Replacement by replacement: a nanobody against a Psychrobacter helix-turn-helix regulator

The target is a helix-turn-helix transcriptional regulator from Psychrobacter.

Target sequence, possibly one domain of the full protein: MSNSSSIQSVHLKRIEHYVYLHLENPALTPAMVAAACHISVRYLHKLFAELPYSFSEWVKELRLKQANHILKTKSYVTIDEVAHRVGYGDQGYFSRIYKQHFGYTPRDTPSTSTSTSTSTSTR

Starting nanobody, numbered sequentially from its first residue like the target: QVQLQESGGGLVQAGGSLRLSCAASGRTFIILFMGWFRQAPGKEREFVAAIRWSGGKTYDADSVKGRFAISRDNAKNTVYLQMNSLKPEDTAVYYCAALLSIGTLRSASNYDYWGQGTQVTVSS

Everything below, structures and binding outcomes alike, was computed, and nothing was measured in the lab.

Trial 1 made two replacements in the starting nanobody, L32→A in CDR1 and Y59→R in CDR2. In the L32→A, Y59→R variant, the binder's predicted hold on the target was weaker, so the starting design stayed the parent. In the parent, L32 lay against the target's E61 and K65, and Y59 lay against the target's P52. The model gave no trustworthy placement for either new side chain. Alanine is much smaller than leucine and probably covered less of that surface, but the two replacements came together, so the loss can't be assigned to one of them.

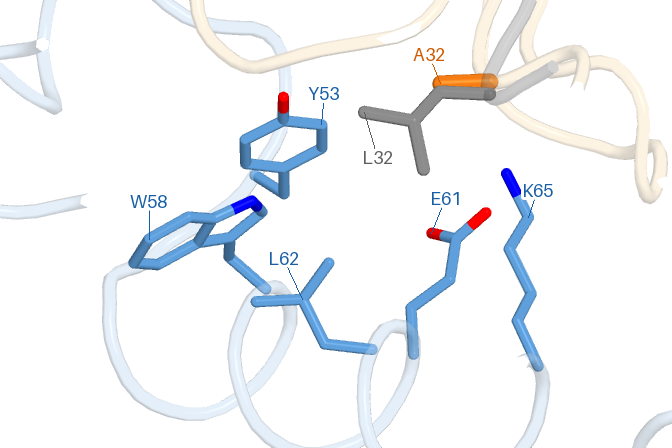
L32→A near target residues Y53, W58, E61, L62 and K65, with the old side chain in gray, the new one in orange and the target in blue. The close-ups each come from a single predicted structure, whose polar contacts are dashed; some don't hold up in repeat predictions, and the text doesn't count them.

Trial 2 made one replacement, I102→V in CDR3. In the I102→V variant, the predicted bond with the target was weaker than in the parent, which was kept. In the parent, I102 reached into a largely hydrophobic patch of the target, touching L12, E16, F48, L51, Y53 and W58, while its backbone hydrogen-bonded to E16. The valine's own contacts could not be read with confidence. Valine is hydrophobic too, only slightly smaller, so the likely lesson is that this patch is sensitive even to a small loss of bulk.

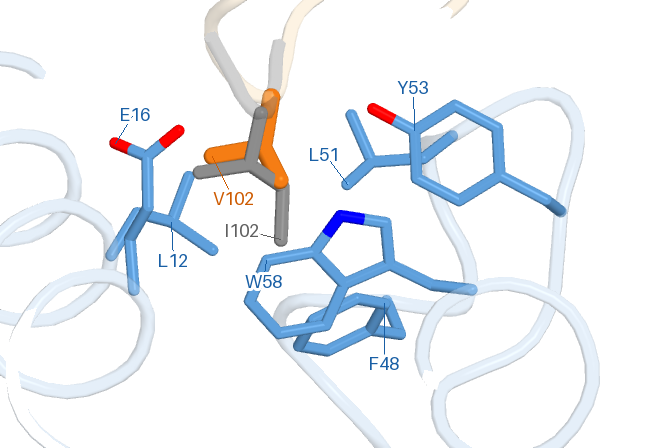
I102→V beside target residues L12, E16, F48, L51, Y53 and W58.

Trial 3 made one replacement at the same position, I102→Y. Predicted affinity for the target after I102→Y: much reduced, and the parent stayed as it was. The starting contacts were those just described, the hydrophobic patch plus the backbone hydrogen bond to the target's E16. Where the tyrosine would settle was left unclear by the model. Tyrosine is larger than isoleucine and carries a polar hydroxyl, and either feature may suit this patch poorly. Together with the valine result, this suggests that the patch was matched to isoleucine fairly closely.

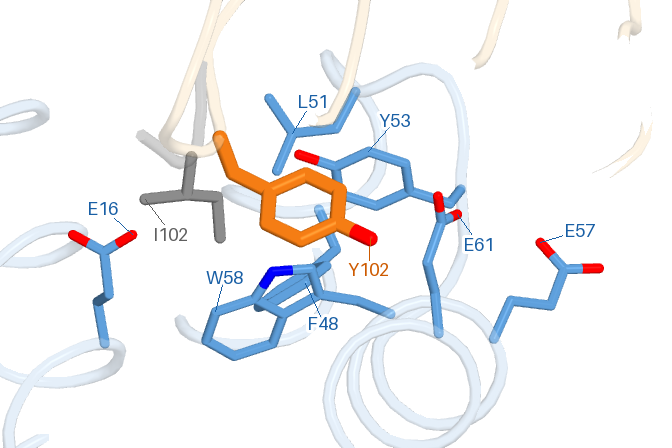
I102→Y, laid onto the earlier design's pose, with target residues E16, F48, L51, Y53, E57, W58 and E61.

Trial 4 made one replacement, F29→E in CDR1. The predicted effect of F29→E on binding, judged against the parent, was an improvement, and the variant became the new parent. F29 had rested against the target's H69. In the new model, E29 sat against the target's N68 and formed a salt bridge with its K72. Glutamate is negatively charged and lysine positively charged, so the new attraction is a plausible source of the gain.

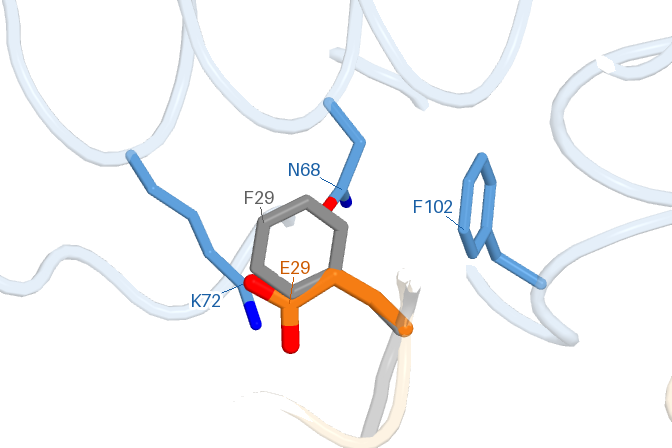
F29→E, with the old binder laid onto the new pose, near target residues N68, K72 and F102.

Trial 5 made two replacements, S54→N in CDR2 and G103→V in CDR3. Binding to the target is what was examined for the S54→N, G103→V variant, and the predicted result was a large loss relative to the parent, which was retained. In the parent, the binder's S54 touched the target's H101 and hydrogen-bonded to it, while G103 came only lightly near L51, P52 and Y53. Neither new side chain could be placed reliably. Both are bulkier than what they replaced, which may have disturbed a close fit, but the trial doesn't show which one mattered.

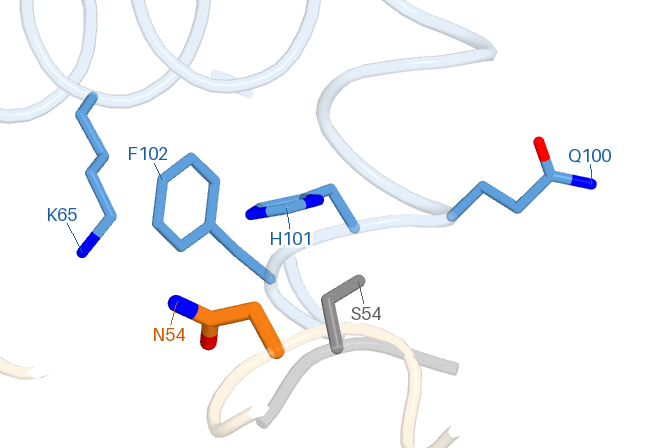
S54→N near target residues K65, Q100, H101 and F102.

Trial 6 made one replacement, L32→V in CDR1. L32→V, applied to this binder, was predicted to yield a looser binder of the target, and the parent was kept. This time the new contacts were readable: V32 still lay against the target's E61 and K65, just as L32 had. What disappeared was next door, where the backbone of the binder's I31 no longer hydrogen-bonded to K65. Valine is shorter than leucine, so the smaller side chain may have let this stretch of CDR1 settle less well.

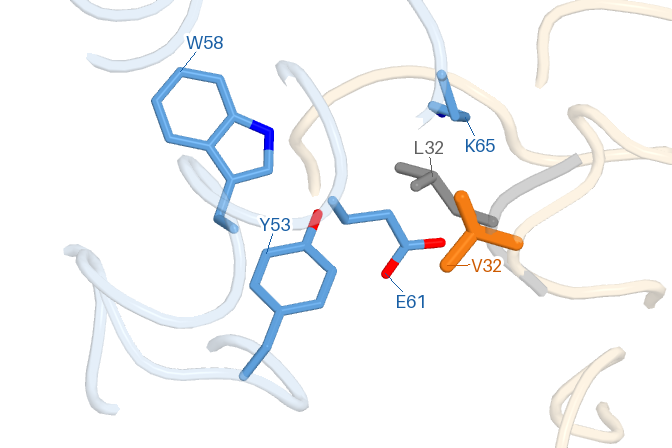
L32→V near target residues Y53, W58, E61 and K65.

Trial 7 made one replacement, S101→Y in CDR3. In the S101→Y variant, the binder's predicted hold on the target was much weaker, so the parent was unchanged. S101 made only light contact with the target's K13, E16 and Y53, and the model offered no dependable position for the tyrosine. Tyrosine keeps a hydroxyl but adds a large aromatic ring, so crowding is the likelier problem. A residue with few contacts of its own can still sit where there is little spare room.

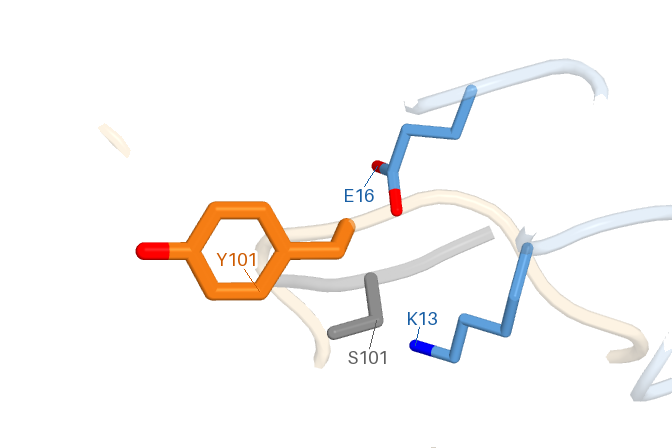
S101→Y near target residues K13 and E16.

Trial 8 made two replacements, F33→W in CDR1 and L105→Y in CDR3. In the F33→W, L105→Y variant, the predicted bond with the target was far weaker than in the parent, which was carried on. Both original residues lay against the target's P52, and F33 also met Y53. No new contacts could be assigned with any certainty. Both replacements put a larger aromatic side chain into the same small area, so overcrowding is a reasonable inference, though the share belonging to each is unknown.

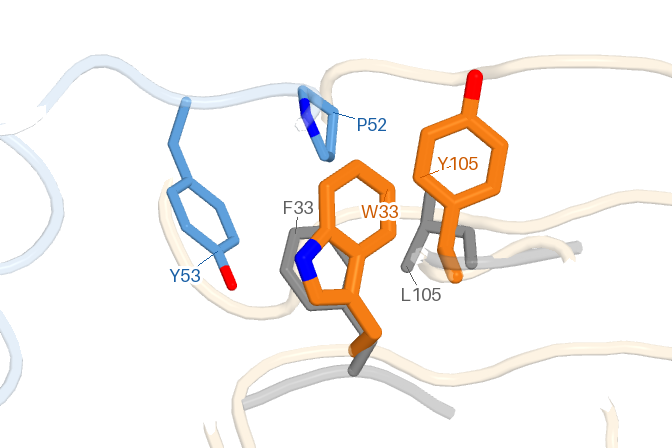
F33→W and L105→Y near target residues P52 and Y53.

Trial 9 made two replacements, R27→K in CDR1 and S101→A in CDR3. Predicted affinity for the target after R27→K, S101→A: greatly reduced, and the parent stayed in place. R27 had hydrogen-bonded to the target's H69, while S101 had its light contact with K13, E16 and Y53. The model was too unsure of the variant to show what replaced them. Lysine keeps arginine's positive charge and alanine keeps serine's small size, so a polar contact lost at either site might be to blame, but the two can't be separated.

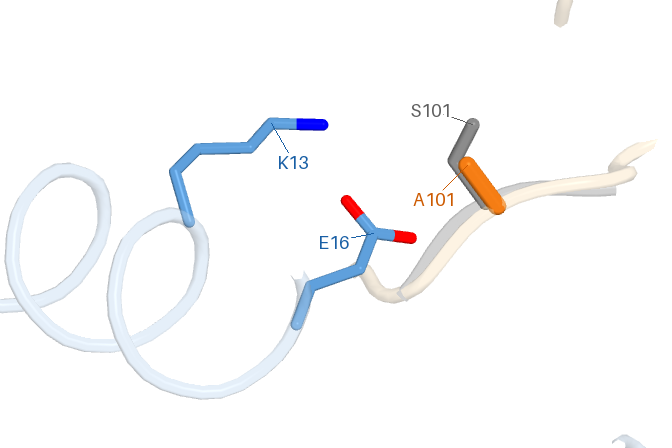
S101→A near target residues K13 and E16.

Trial 10 made two replacements, E29→Y in CDR1 and R52→H in CDR2. The predicted effect of E29→Y, R52→H on binding, judged against the parent, was neutral, and the parent was kept. Y29 gave up the salt bridge with the target's K72 and the contact with N68, lying against H69 instead. H52 exchanged R52's salt bridge with the target's E61 for a hydrogen bond and direct contact with the same residue. The binder's L32 also lost its contact with K65. New contacts may have offset the lost charge pairs, though the pair of replacements hides any opposing effects.

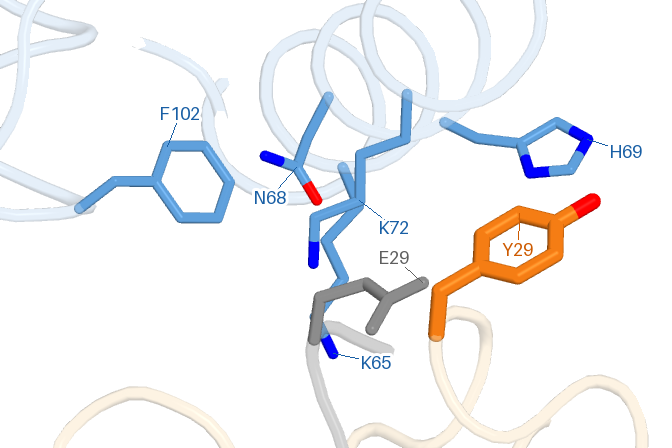
E29→Y near target residues K65, N68, H69, K72 and F102.

Trial 11 made two replacements, I30→S in CDR1 and A108→P in CDR3. Binding to the target is what was examined for the I30→S, A108→P variant, and the predicted result was a gain over the parent, so it became the new parent. The contacts don't explain this. The backbone of I30 had hydrogen-bonded to the target's K65, and S30 kept only a slight contact there. Position 108 had no steady contact with the target before or after. The benefit belongs to the pair as tested.

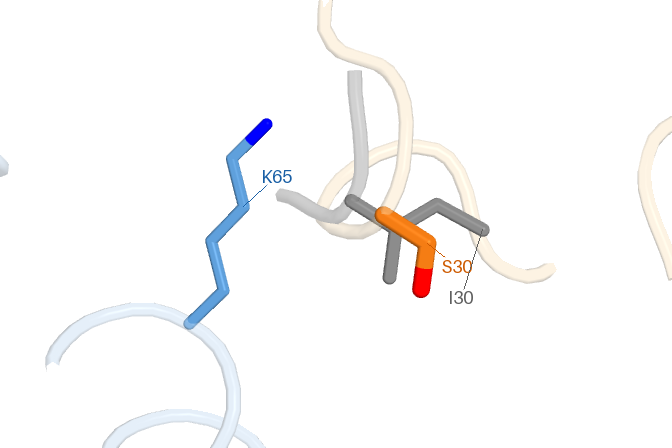
I30→S near target residue K65.

Trial 12 made two replacements, E29→Y in CDR1 and N110→Q in CDR3. E29→Y, N110→Q, applied to this binder, was predicted to yield a much looser binder of the target, and the parent was retained. E29 had by then only light contact with the target's K65, N68, H69 and K72, and Y29 lay against H69. Q110 came lightly near S9, where N110 had touched nothing steadily. Elsewhere, the binder's T104 lost its contact with the target's E50. Tyrosine lacks glutamate's negative charge, which may matter near K65 and K72, but N110→Q could equally be responsible.

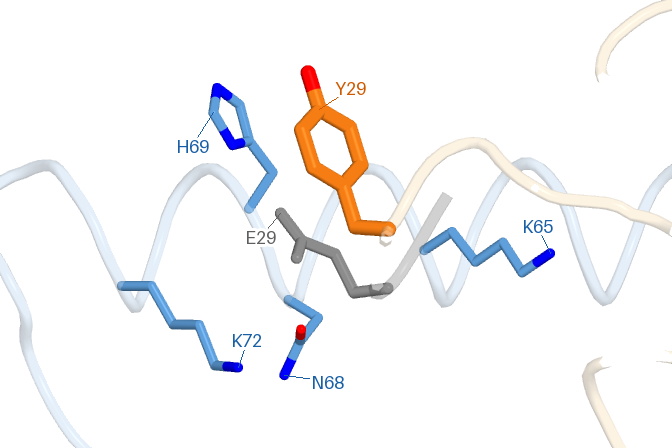
E29→Y near target residues K65, N68, H69 and K72.

Trial 13 made one replacement, S109→D in CDR3. In the S109→D variant, the binder's predicted hold on the target was essentially unchanged, and the parent was kept. Neither S109 nor D109 had a steady contact with the target. Adding a negative charge that far from the partner would be expected to do little, and the prediction agrees.

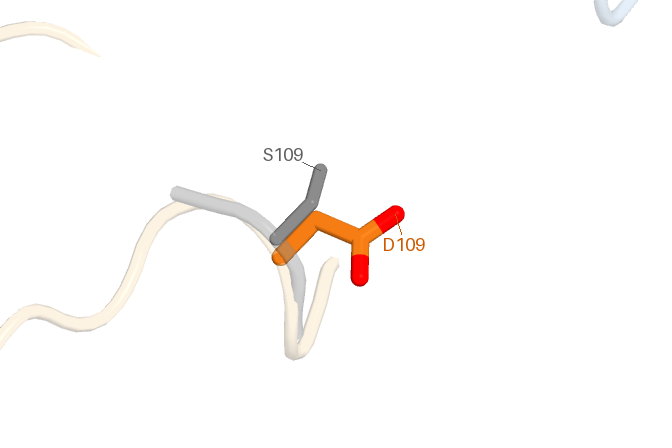
S109→D, with no target residue close enough to be drawn.

Trial 14 made two replacements, I31→D and L32→K, both in CDR1. In the I31→D, L32→K variant, the predicted bond with the target was far weaker than in the parent, which stayed. The backbone of I31 had hydrogen-bonded to the target's K65, and L32 had lain against E61 and K65. The new side chains had no well-defined placement. Two hydrophobic residues had become charged ones, probably a poor exchange where leucine had been making the contact. The trial can't say which change cost more.

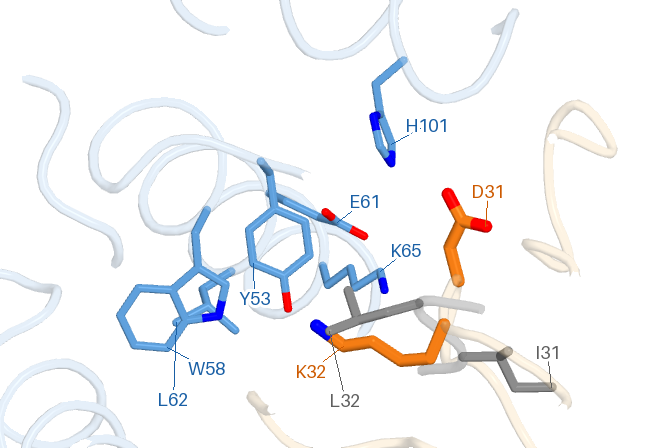
I31→D and L32→K near target residues Y53, W58, E61, L62, K65 and H101.

Trial 15 made two replacements, F33→I in CDR1 and G103→M in CDR3. Predicted affinity for the target after F33→I, G103→M: improved, and the variant became the new parent. I33 kept F33's contacts with the target's P52 and Y53. M103 lay against L12 and K13, whereas G103 had only grazed L51 and Y53. The backbones of E29 and L32 gained hydrogen bonds to K65 and Y53 respectively, and L32 also moved onto Y53. There were costs: L32 left K65, R52 lost its salt bridge with E61, and I102 left L12. Methionine's added hydrophobic surface may have helped, but the credit stays shared.

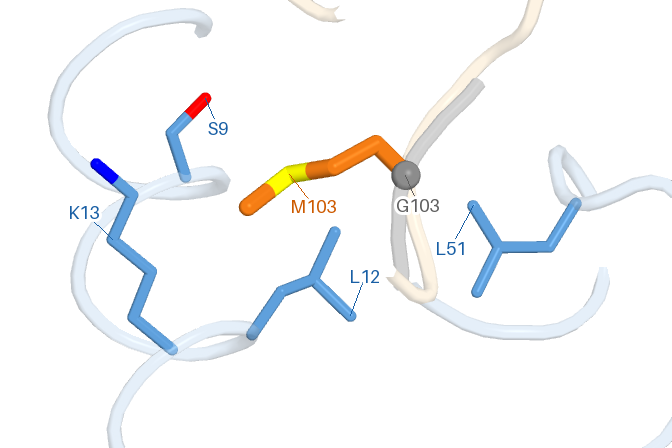
G103→M near target residues S9, L12, K13 and L51.

Trial 16 made two replacements, S101→R and I102→Y, both in CDR3. The predicted effect of S101→R, I102→Y on binding, judged against the parent, was a large reduction, and the parent was kept. R101 lost even the slight contact S101 had with the target's E16. Y102 still touched F48, L51 and W58, and it gained Y53 along with a hydrogen bond to that residue's backbone, but both its contact with E16 and its backbone hydrogen bond there were gone. E29 regained its salt bridge with K72 and met the target's F102, while the backbone hydrogen bonds from E29 and I31 to K65 vanished, as did M103's contact with K13. The larger side chains probably displaced a fit that the new contacts didn't repay.

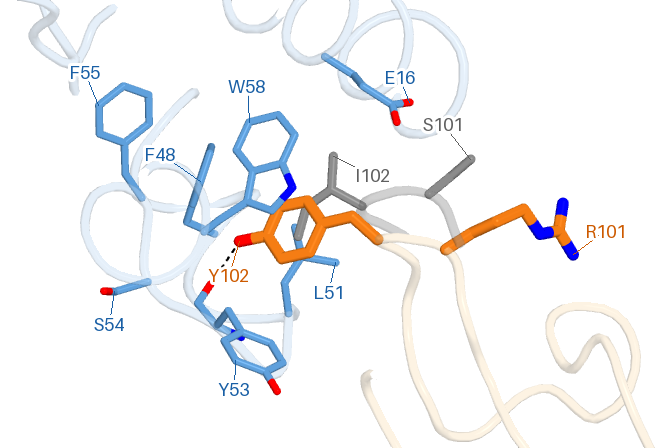
S101→R and I102→Y near target residues E16, F48, L51, Y53, S54, F55 and W58.

Trial 17 made one replacement, R52→D in CDR2. Binding to the target is what was examined for the R52→D variant, and the predicted result was a large loss relative to the parent, which was kept. In this parent, R52 touched the target's P52 and Y53, hydrogen-bonded to the backbone of P52, and formed a salt bridge with E57. The aspartate could not be placed with confidence. It reverses the charge, so repulsion from E57 is the likely reason.

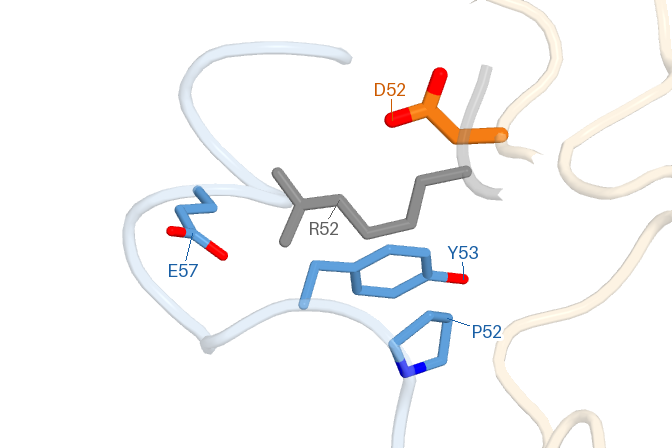
R52→D near target residues P52, Y53 and E57.

The best design overall was therefore the parent set in trial 15, carrying F29→E, I30→S, F33→I, G103→M and A108→P. It was predicted to bind far better than the starting nanobody, with an interface modelled at moderate confidence.

Best design: QVQLQESGGGLVQAGGSLRLSCAASGRTESILIMGWFRQAPGKEREFVAAIRWSGGKTYDADSVKGRFAISRDNAKNTVYLQMNSLKPEDTAVYYCAALLSIMTLRSPSNYDYWGQGTQVTVSS

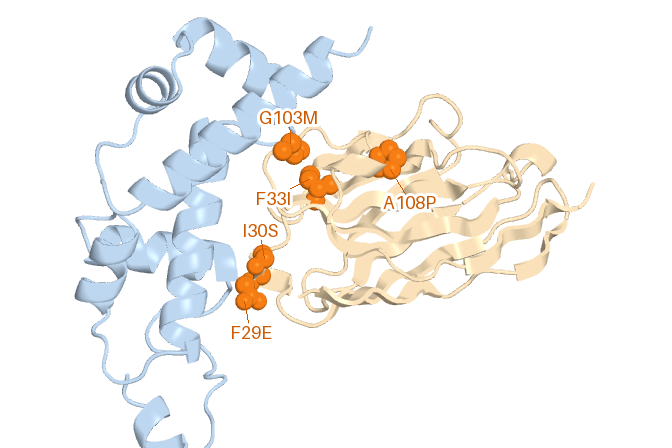
The whole final complex, with the target in pale blue, the binder in pale orange and the side chains that differ from the start as orange spheres.

As for what this target wants from a binder, the predictions favor a hydrophobic core with charges placed around it. I102 is the clearest case: it fills the patch formed by the target's E16, F48, L51 and W58, and valine and tyrosine were each predicted to be worse there on their own. Keep leucine at 32, against the target's Y53, W58 and E61, since valine alone lost ground and the alanine and lysine variants, each tested with a partner, did too. Position 33 wants a hydrophobic side chain against P52 and Y53. Isoleucine was in a winning pair and tryptophan in a losing one, so moderate size looks safer, without proof.

For charge, the predictions favor arginine at 52, facing the target's acidic E57, and warn against aspartate. Histidine there was tolerated only in a paired trial. Glutamate at 29 suits the neighborhood of K65 and K72, while tyrosine gave mixed results in pairs. Keep serine at 101: tyrosine alone was poor, and alanine and arginine both appeared in losing pairs. At 103, methionine against L12 and K13 came with a gain and valine with a loss, both in pairs, so treat that preference as provisional. R27, S54, Y59 and L105 are best left alone until someone tests them singly. Above all, avoid added bulk around I102 and negative charge facing E57.